# Substitutions in a minibinder against a Gemella HotDog ACOT-type domain-containing protein

The target was a HotDog ACOT-type domain-containing protein from Gemella.

Target sequence: MQEVMNYKDTRIENFHTIYPNHMNRHDTLFGGQTLYWLDDVQGLVIRRYTHLPFFTASIDTYQFLDVVHRHEALIINSYISRVGTRSVEIFAELSAFNHETRHTRLVGICFSTFAINRDTVLEKPLPKVEYTDEISKFVSSSYADRQSGKLSARQFCKEYLKYYNK

Starting binder sequence: GYEEMTFEELSALVRRHKRQNQFGAAYDVIDAMMAMNADNPKRQKAILRLFLQVIKAQKAYERAVAAS

Predicted structure:
């Protein structure tokens, strides 16, 4: 019997306060600091999903939409967006919370691939993941169009923003 | 400045900073590379590979320091 999980069971949400030591010389958050934190979050997504040893195979897409400033908080919301035979895709939504305006805005998205080490024997197929709301269904169902090039990263973000702003 | 360097020269500079455990310097170069190549998807993919390499090296370095 193949296991089925709800995508929410794989979801991790982390908040990071932005301090001066996180800022580049242009007074915006270092891309490296963002991706460093994102790699940690996505490792936790894997740990919620499986005990099998996965590694980060690639960062497939990182769409920068806006800078993050000092005195803002970076919010990383991430979950499994596709299950392959020996790999998973992990989606991340990056938001900034502005303490002055109390507004939250989308600042980026990321798709990454995590894979099982080639030496690991799979005794069962990886658990399936089901998507139960409009935004997670859009993210997961877009995979084929994102891989074929029918849906560019910029087009994905335009559509994603419609759900994000609801 | 970075503007006068080729993509290959900047990539080599990132790898040099990584080898020297100068992770902040590596990220500074990578941030510039991302901005300079914003409209080049092929180069964006190559830069993301560099990002991942530097992140993995930094985390390995930090684990080694924590264990000593």
């Amino acid at each position: 019997m193949q296991e089925v999980m709800n995508y929410k069971d794989t979801r991790i949400e982390n908040f990071h306060t932005i301090y001066p030591n996180h800022m580049n010389r242009h007074d915006t958050l270092f891309g490296g600091q963002t991706l460093y934190w994102l790699d940690d979050v996505q490792g936790l997504v894997i740990r919620r999903y499986t005990h099998l040893p996965f590694f980060t195979a690639s960062i497939d897409t990182y769409q920068f939409l806006d800078v993050v400033h000092r005195h803002e908080a970076l919010i990383i919301n991430s979950y499994i967006s596709r299950v392959g035979t020996r790999s998973v895709e992990i989606f991340a939504e990056l938001s900034a919370f502005n303490h002055e305006t109390r507004h939250t805005r989308l600042v980026g998205i990321c798709f990454s691939t995590f894979a099982i080490n080639r030496d690991t024997v799979l005794e069962k197929p990886l658990p399936k993941v089901e998507y139960t709301d409009e935004i997670s269904k859009f993210v997961s169902s877009s995979y084929a169009d994102r891989q074929s090039g029918k849906l560019s990263a910029r087009q994905f973000c335009k559509e994603y923003l419609k759900y994000y702003n609801k | 400045g970075y503007e006068e360097m080729t993509f290959e020269e900047l990539s080599a500079l990132v790898r040099r900073h990584k080898r020297q455990n100068q992770f902040g310097a590596a990220y500074d170069v990578i941030d510039a590379m991302m901005a300079m190549n914003a409209d080049n998807p092929k180069r964006q993919k190559a830069i993301l590979r560099l990002f991942l390499q530097v992140i993995k090296a930094q985390k390995a370095y930090e684990r080694a320091v924590a264990a000593s």

All structures and outcomes described here were computed, and none was measured experimentally.

## Lysine 56 to arginine

Changing the binder's lysine 56 to arginine was predicted to be neutral. Lys56, in helix 3, formed a hydrogen bond to the backbone of target Thr56, and arginine, also long and positively charged, made the same bond. The starting design was kept.

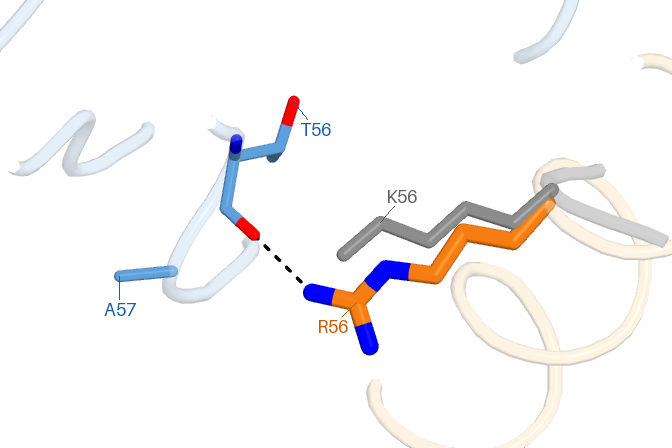
Lysine 56 to arginine beside target Thr56 and Ala57, with the old side chain gray, the new one orange and target residues blue. The close-ups each come from a single predicted structure, whose polar contacts are dashed; the text follows the consensus of the predictions, so the two can differ.

## Glutamate 62 to serine

The variant carrying glutamate 62 to serine was expected to be a weaker binder and was discarded. In helix 3, Glu62 had both hydrogen-bonded to target Tyr36 and rested against it. Serine only grazed that residue, probably because it was too short to bring its hydroxyl within bonding distance.

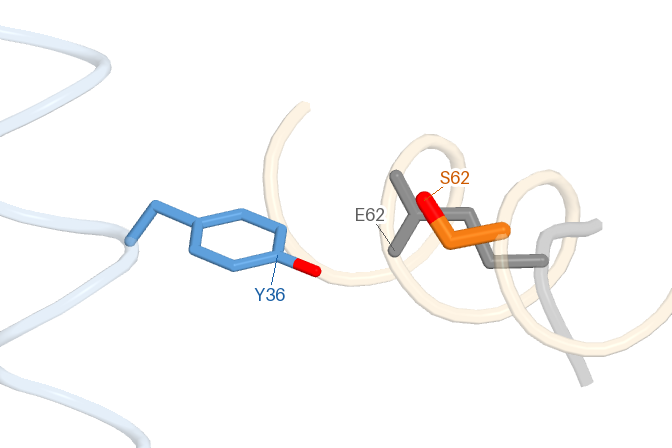
Glutamate 62 to serine beside target Tyr36.

## Lysine 56 to glutamine

Substituting lysine 56 to glutamine was predicted to be tolerated, with no gain to justify keeping it. The uncharged amide preserved the hydrogen bond to the backbone of target Thr56. Together with the arginine variant, this suggested that the position needed no positive charge to do its job.

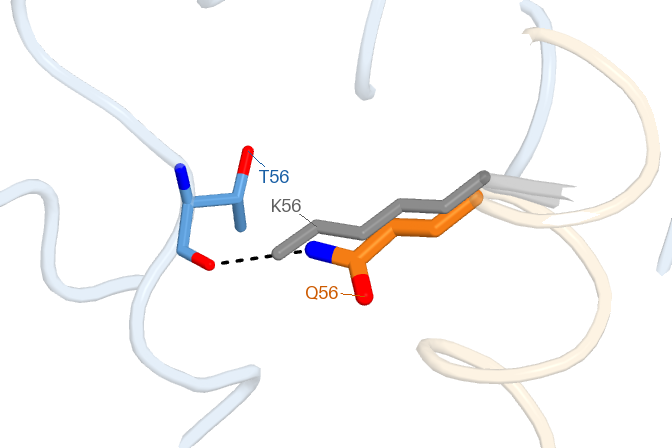
Lysine 56 to glutamine beside target Thr56.

## Leucine 48 to phenylalanine

Leucine 48 to phenylalanine was predicted to be highly damaging. From helix 3, Leu48 lay against the target's strand residues Ile59, Thr61 and Tyr62. Phenylalanine lost the contact with Thr61, and the binder's nearby Phe51 lost its own with target Gly31. Both side chains are hydrophobic, so the likely problem was the shape of the larger, rigid ring. Leucine stayed.

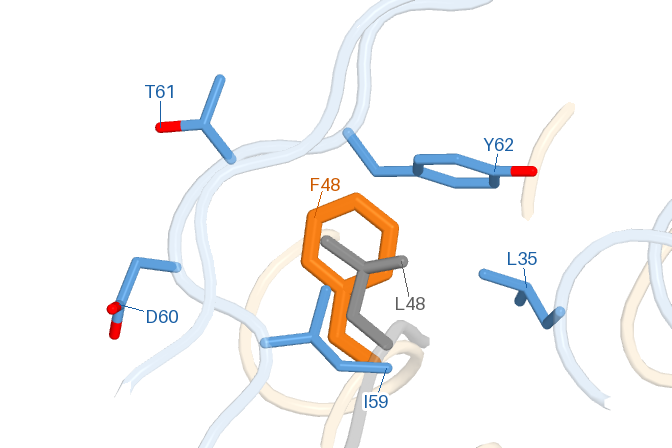
Leucine 48 to phenylalanine among target Leu35, Ile59, Asp60, Thr61 and Tyr62.

## Glutamine 58 to arginine

The predicted effect of glutamine 58 to arginine was positive. Arginine maintained this helix 3 position's packing against target Tyr36 and added a hydrogen bond to target Gln33, plausibly through its longer reach. Although binder Ile55 lost contact with target Asp39, the variant became the best design so far, and Arg58 was carried forward.

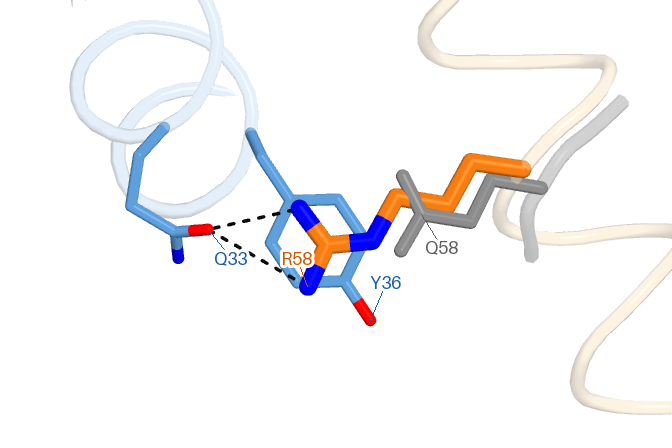
Glutamine 58 to arginine beside target Gln33 and Tyr36.

## Tyrosine 27 to phenylalanine

Tyrosine 27 to phenylalanine was expected to hurt severely and was rejected. Tyr27, in helix 2, touched target Phe30 and Gly32, whereas phenylalanine retained only Gly32. Some contacts formed elsewhere, but the binder's Met34 parted from target Phe64, its Leu48 left target Thr61, and its Lys59 lost a hydrogen bond to the backbone of target Tyr36. The tyrosine hydroxyl had no identified bonding partner on the target, so its removal may have acted by changing how the ring sat.

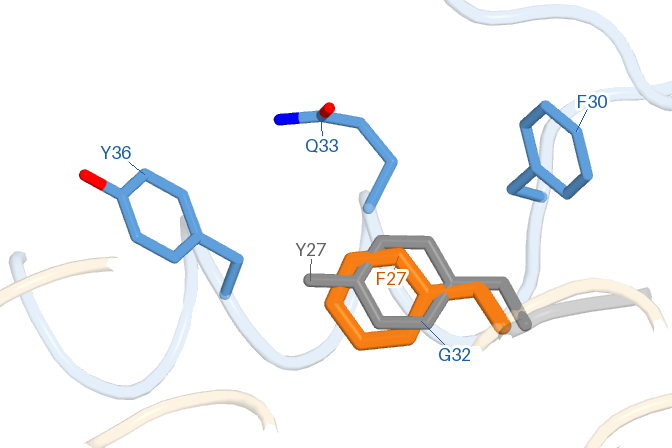
Tyrosine 27 to phenylalanine near target Phe30, Gly32, Gln33 and Tyr36.

## Isoleucine 55 to lysine

With isoleucine 55 to lysine, the predicted effect was strongly negative. Ile55, in helix 3, nestled against target Leu35 and Tyr36. The lysine variant could not be placed reliably on the target, so its contacts were unknown. A charge was presumably a poor match for this largely nonpolar patch, and isoleucine was retained.

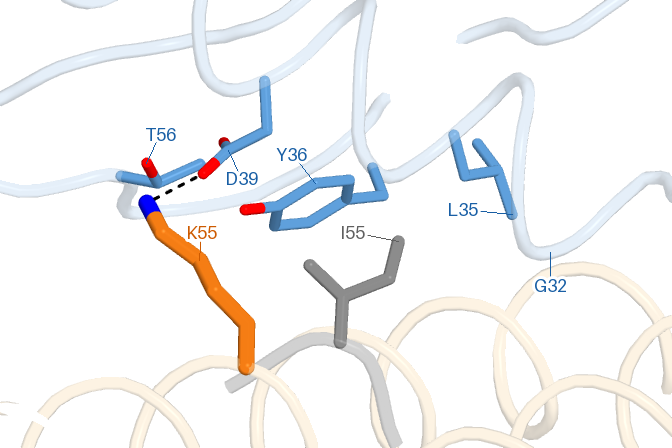
Isoleucine 55 to lysine near target Gly32, Leu35, Tyr36, Asp39 and Thr56.

## Tyrosine 27 to tryptophan

Tyrosine 27 to tryptophan was predicted to be neutral and was not adopted. The larger ring kept target Phe30 and Gly32 and extended to Gln33 and Tyr36, but binder Arg58 lost its hydrogen bond to target Gln33. Gain and loss may have canceled. Unlike phenylalanine, both tyrosine and tryptophan reached Phe30 and carried a polar group, either of which might explain why they fared better.

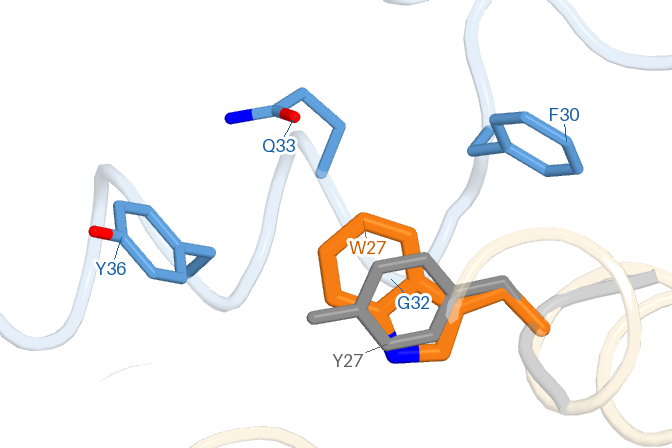
Tyrosine 27 to tryptophan near target Phe30, Gly32, Gln33 and Tyr36.

## Isoleucine 55 to tyrosine

A much weaker binder was expected from isoleucine 55 to tyrosine, which was discarded. Where isoleucine had fitted against target Leu35 and Tyr36, tyrosine yielded no dependable model of the complex. An uncharged side chain was thus not enough, and the bulk or hydroxyl of the ring may have been hard to accommodate.

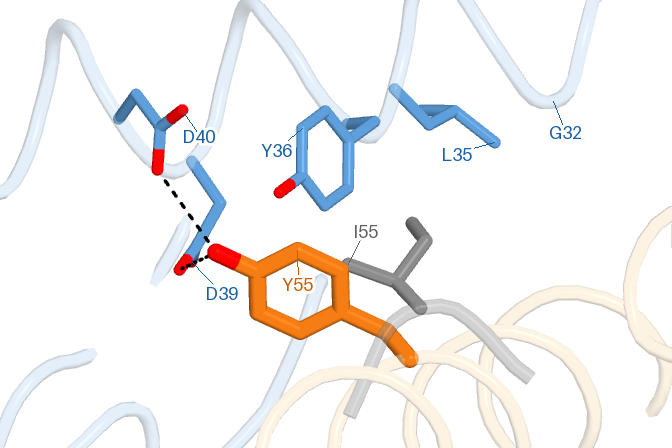
Isoleucine 55 to tyrosine near target Gly32, Leu35, Tyr36, Asp39 and Asp40.

## Isoleucine 55 to glutamate

Isoleucine 55 to glutamate was predicted to be severely deleterious. Again the binder's placement was uncertain, leaving no contacts to compare. With both charges and a large aromatic ring disfavored, the simplest inference was that target Leu35 and Tyr36 called for a compact hydrophobic partner. Ile55 remained.

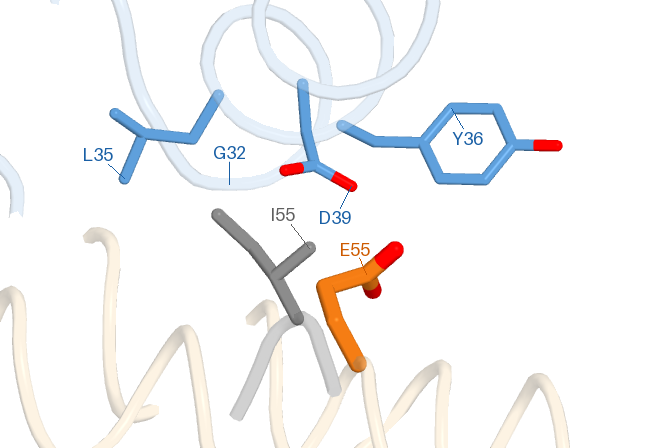
Isoleucine 55 to glutamate near target Gly32, Leu35, Tyr36 and Asp39.

## Aspartate 31 to leucine

Changing aspartate 31 to leucine was expected to hurt. Asp31, in helix 2, hydrogen-bonded to the backbone of target Gly31. Leucine instead made packing contacts with target Gly31, Leu35, Tyr62 and Phe64, and the binder settled differently. Its Tyr27 left target Phe30 for Leu35, Tyr36 and Asp39, its Asp28 lost a salt bridge to target Arg25, and its Met34 lost target Phe64. The added hydrophobic contact apparently could not replace a bond that helped position the helix, so aspartate was kept.

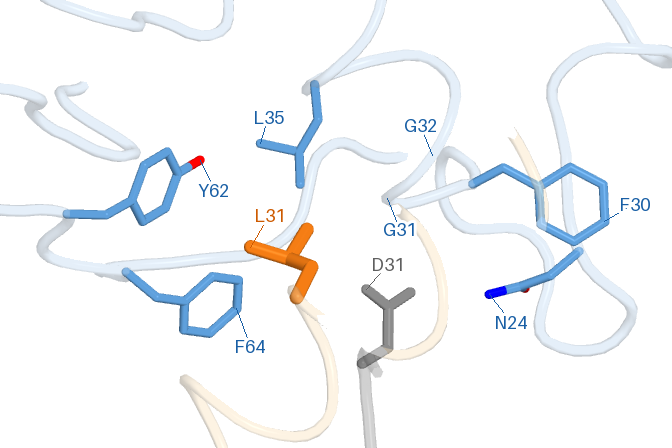
Aspartate 31 to leucine among target Asn24, Phe30, Gly31, Gly32, Leu35, Tyr62 and Phe64.

## Lysine 59 to asparagine

The variant with lysine 59 to asparagine was expected to be a far weaker binder and was dropped. Lys59, in helix 3, lay along target Tyr36, hydrogen-bonded to its backbone and formed salt bridges with target Asp39 and Asp40. Short, uncharged asparagine merely brushed target Asp39 and Thr56. The binder also moved, and its Tyr27, Asp28 and Asp31 lost their respective partners, target Phe30, Arg25 and Gly31. Lysine therefore seemed to anchor the wider interface.

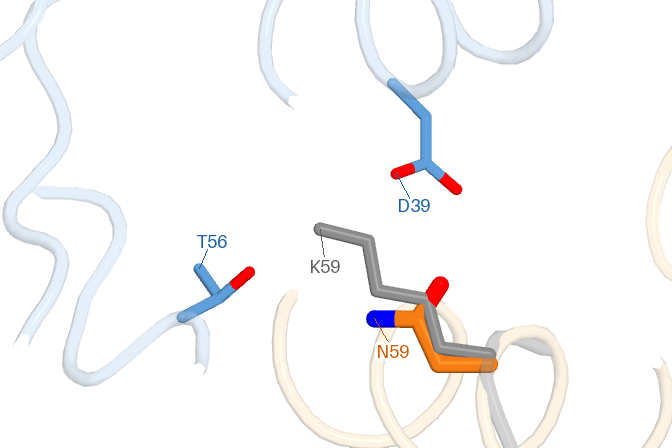
Lysine 59 to asparagine near target Asp39 and Thr56, with the old binder superimposed on the new pose.

## Lysine 59 to tyrosine

For lysine 59 to tyrosine, the predicted effect was strongly negative. Tyrosine still leaned on target Tyr36 but made neither the backbone hydrogen bond nor the salt bridges. Despite some new contacts elsewhere, binder Met34, Leu48 and Leu52 lost target Phe64, Thr61 and Ser58, respectively. Both substitutions at this position suggested that the acidic patch needed a long, positively charged partner, and lysine stayed.

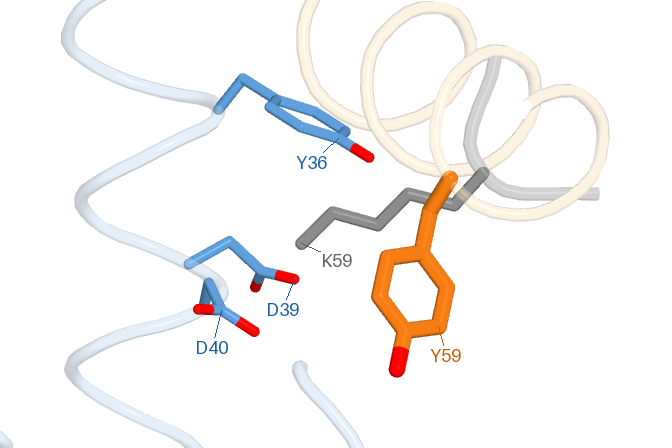
Lysine 59 to tyrosine near target Tyr36, Asp39 and Asp40.

## Glycine 24 to phenylalanine

Glycine 24 to phenylalanine was predicted to be beneficial. Lacking a side chain, Gly24 in helix 2 had scarcely reached Phe30 in a target loop. The new ring packed against Phe30 without displacing other contacts, probably burying more nonpolar surface. Replacing glycine may also have steadied the helix. This variant, with Phe24 and Arg58, became the best design so far.

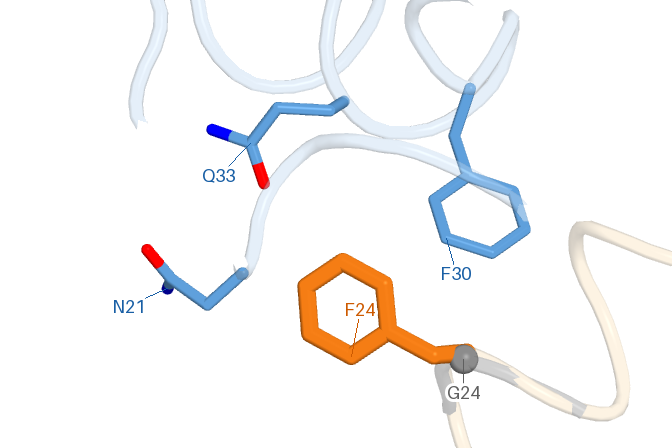
Glycine 24 to phenylalanine near target Asn21, Phe30 and Gln33.

## Lysine 56 to arginine, with Phe24 and Arg58 present

In this background, lysine 56 to arginine was again predicted to be neutral, and lysine was retained. The hydrogen bond to the backbone of target Thr56 persisted. The binder's loop residue Asp39 lost its salt bridge to target Arg154, and binder Leu52 lost target Ser58, without an evident predicted cost.

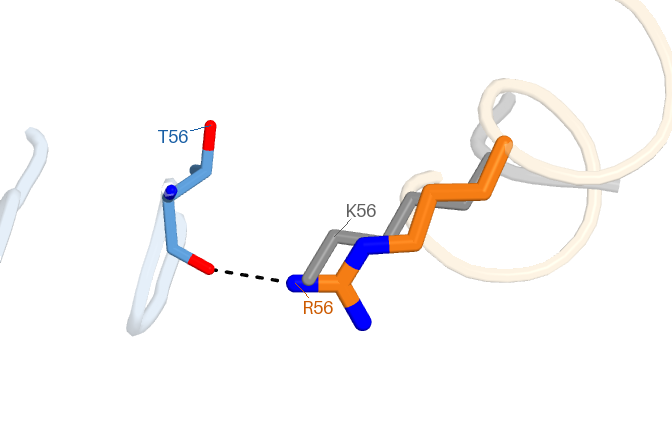
Lysine 56 to arginine beside target Thr56.

## Leucine 52 to phenylalanine

Leucine 52 to phenylalanine was predicted to be damaging and was set aside. Leu52, in helix 3, covered the target's strand residues Thr56, Ser58 and Ile59. Phenylalanine gave up Ser58, while binder Leu48 lost target Thr61 and binder Lys56 lost its hydrogen bond to target Thr56. As at position 48, a ring probably fitted the strand less closely than leucine did.

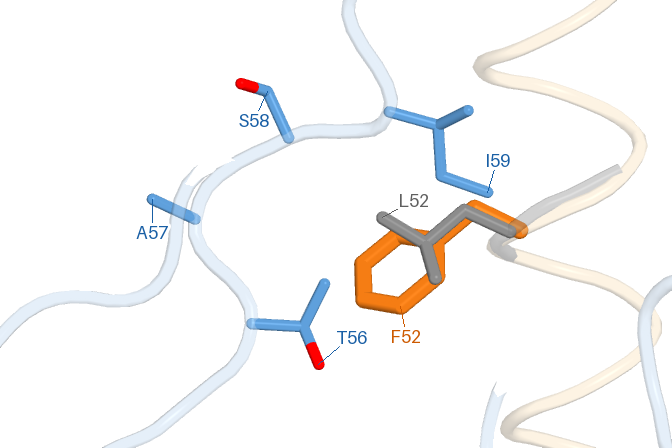
Leucine 52 to phenylalanine along target Thr56, Ala57, Ser58 and Ile59.

## Lysine 18 to arginine

Lysine 18 to arginine was expected neither to help nor to hurt and was not kept. Neither side chain at this helix 1 position made a lasting contact with the target, and the charge was unchanged.

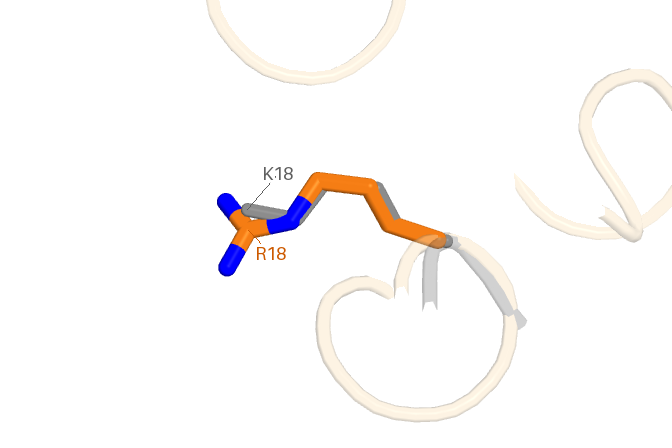
Lysine 18 to arginine, with no target residue close enough to be drawn.

## The final design

The best design overall combined glutamine 58 to arginine with glycine 24 to phenylalanine. It was expected to be a much stronger binder than the starting design, and its interface was modelled with confidence.

Final binder sequence: GYEEMTFEELSALVRRHKRQNQFFAAYDVIDAMMAMNADNPKRQKAILRLFLQVIKARKAYERAVAAS

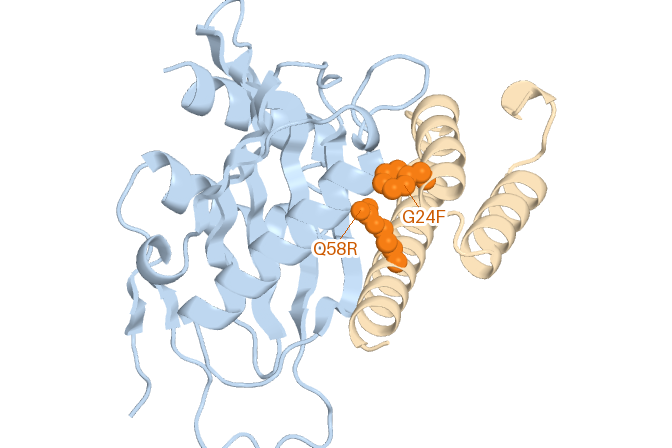
The final complex, with the target pale blue, the binder pale orange and side chains that differ from the start shown as orange spheres.

## What the predictions favored for this target

Along binder helix 3, the predictions favored branched hydrophobic side chains: leucines at 48 and 52 against the target's strand residues, and isoleucine at 55 against target Leu35 and Tyr36. Farther along, they favored long polar side chains around target Tyr36: arginine at 58 to reach target Gln33, lysine at 59 to pair with target Asp39 and Asp40, and glutamate at 62 to bond to Tyr36 itself. Position 56 accepted lysine, arginine or glutamine, each bonding to the target backbone.

On helix 2, the preferred arrangement placed phenylalanine at 24 and tyrosine or tryptophan at 27 against target Phe30, with aspartate at 31 bonding to the backbone of target Gly31.

The predictions argued against the aromatic rings tried at 48, 52 and 55, a charge at 55, phenylalanine at 27, and giving up the polar bonds at 31, 59 or 62. Larger side chains were predicted to help where they added a contact while leaving these anchors in place.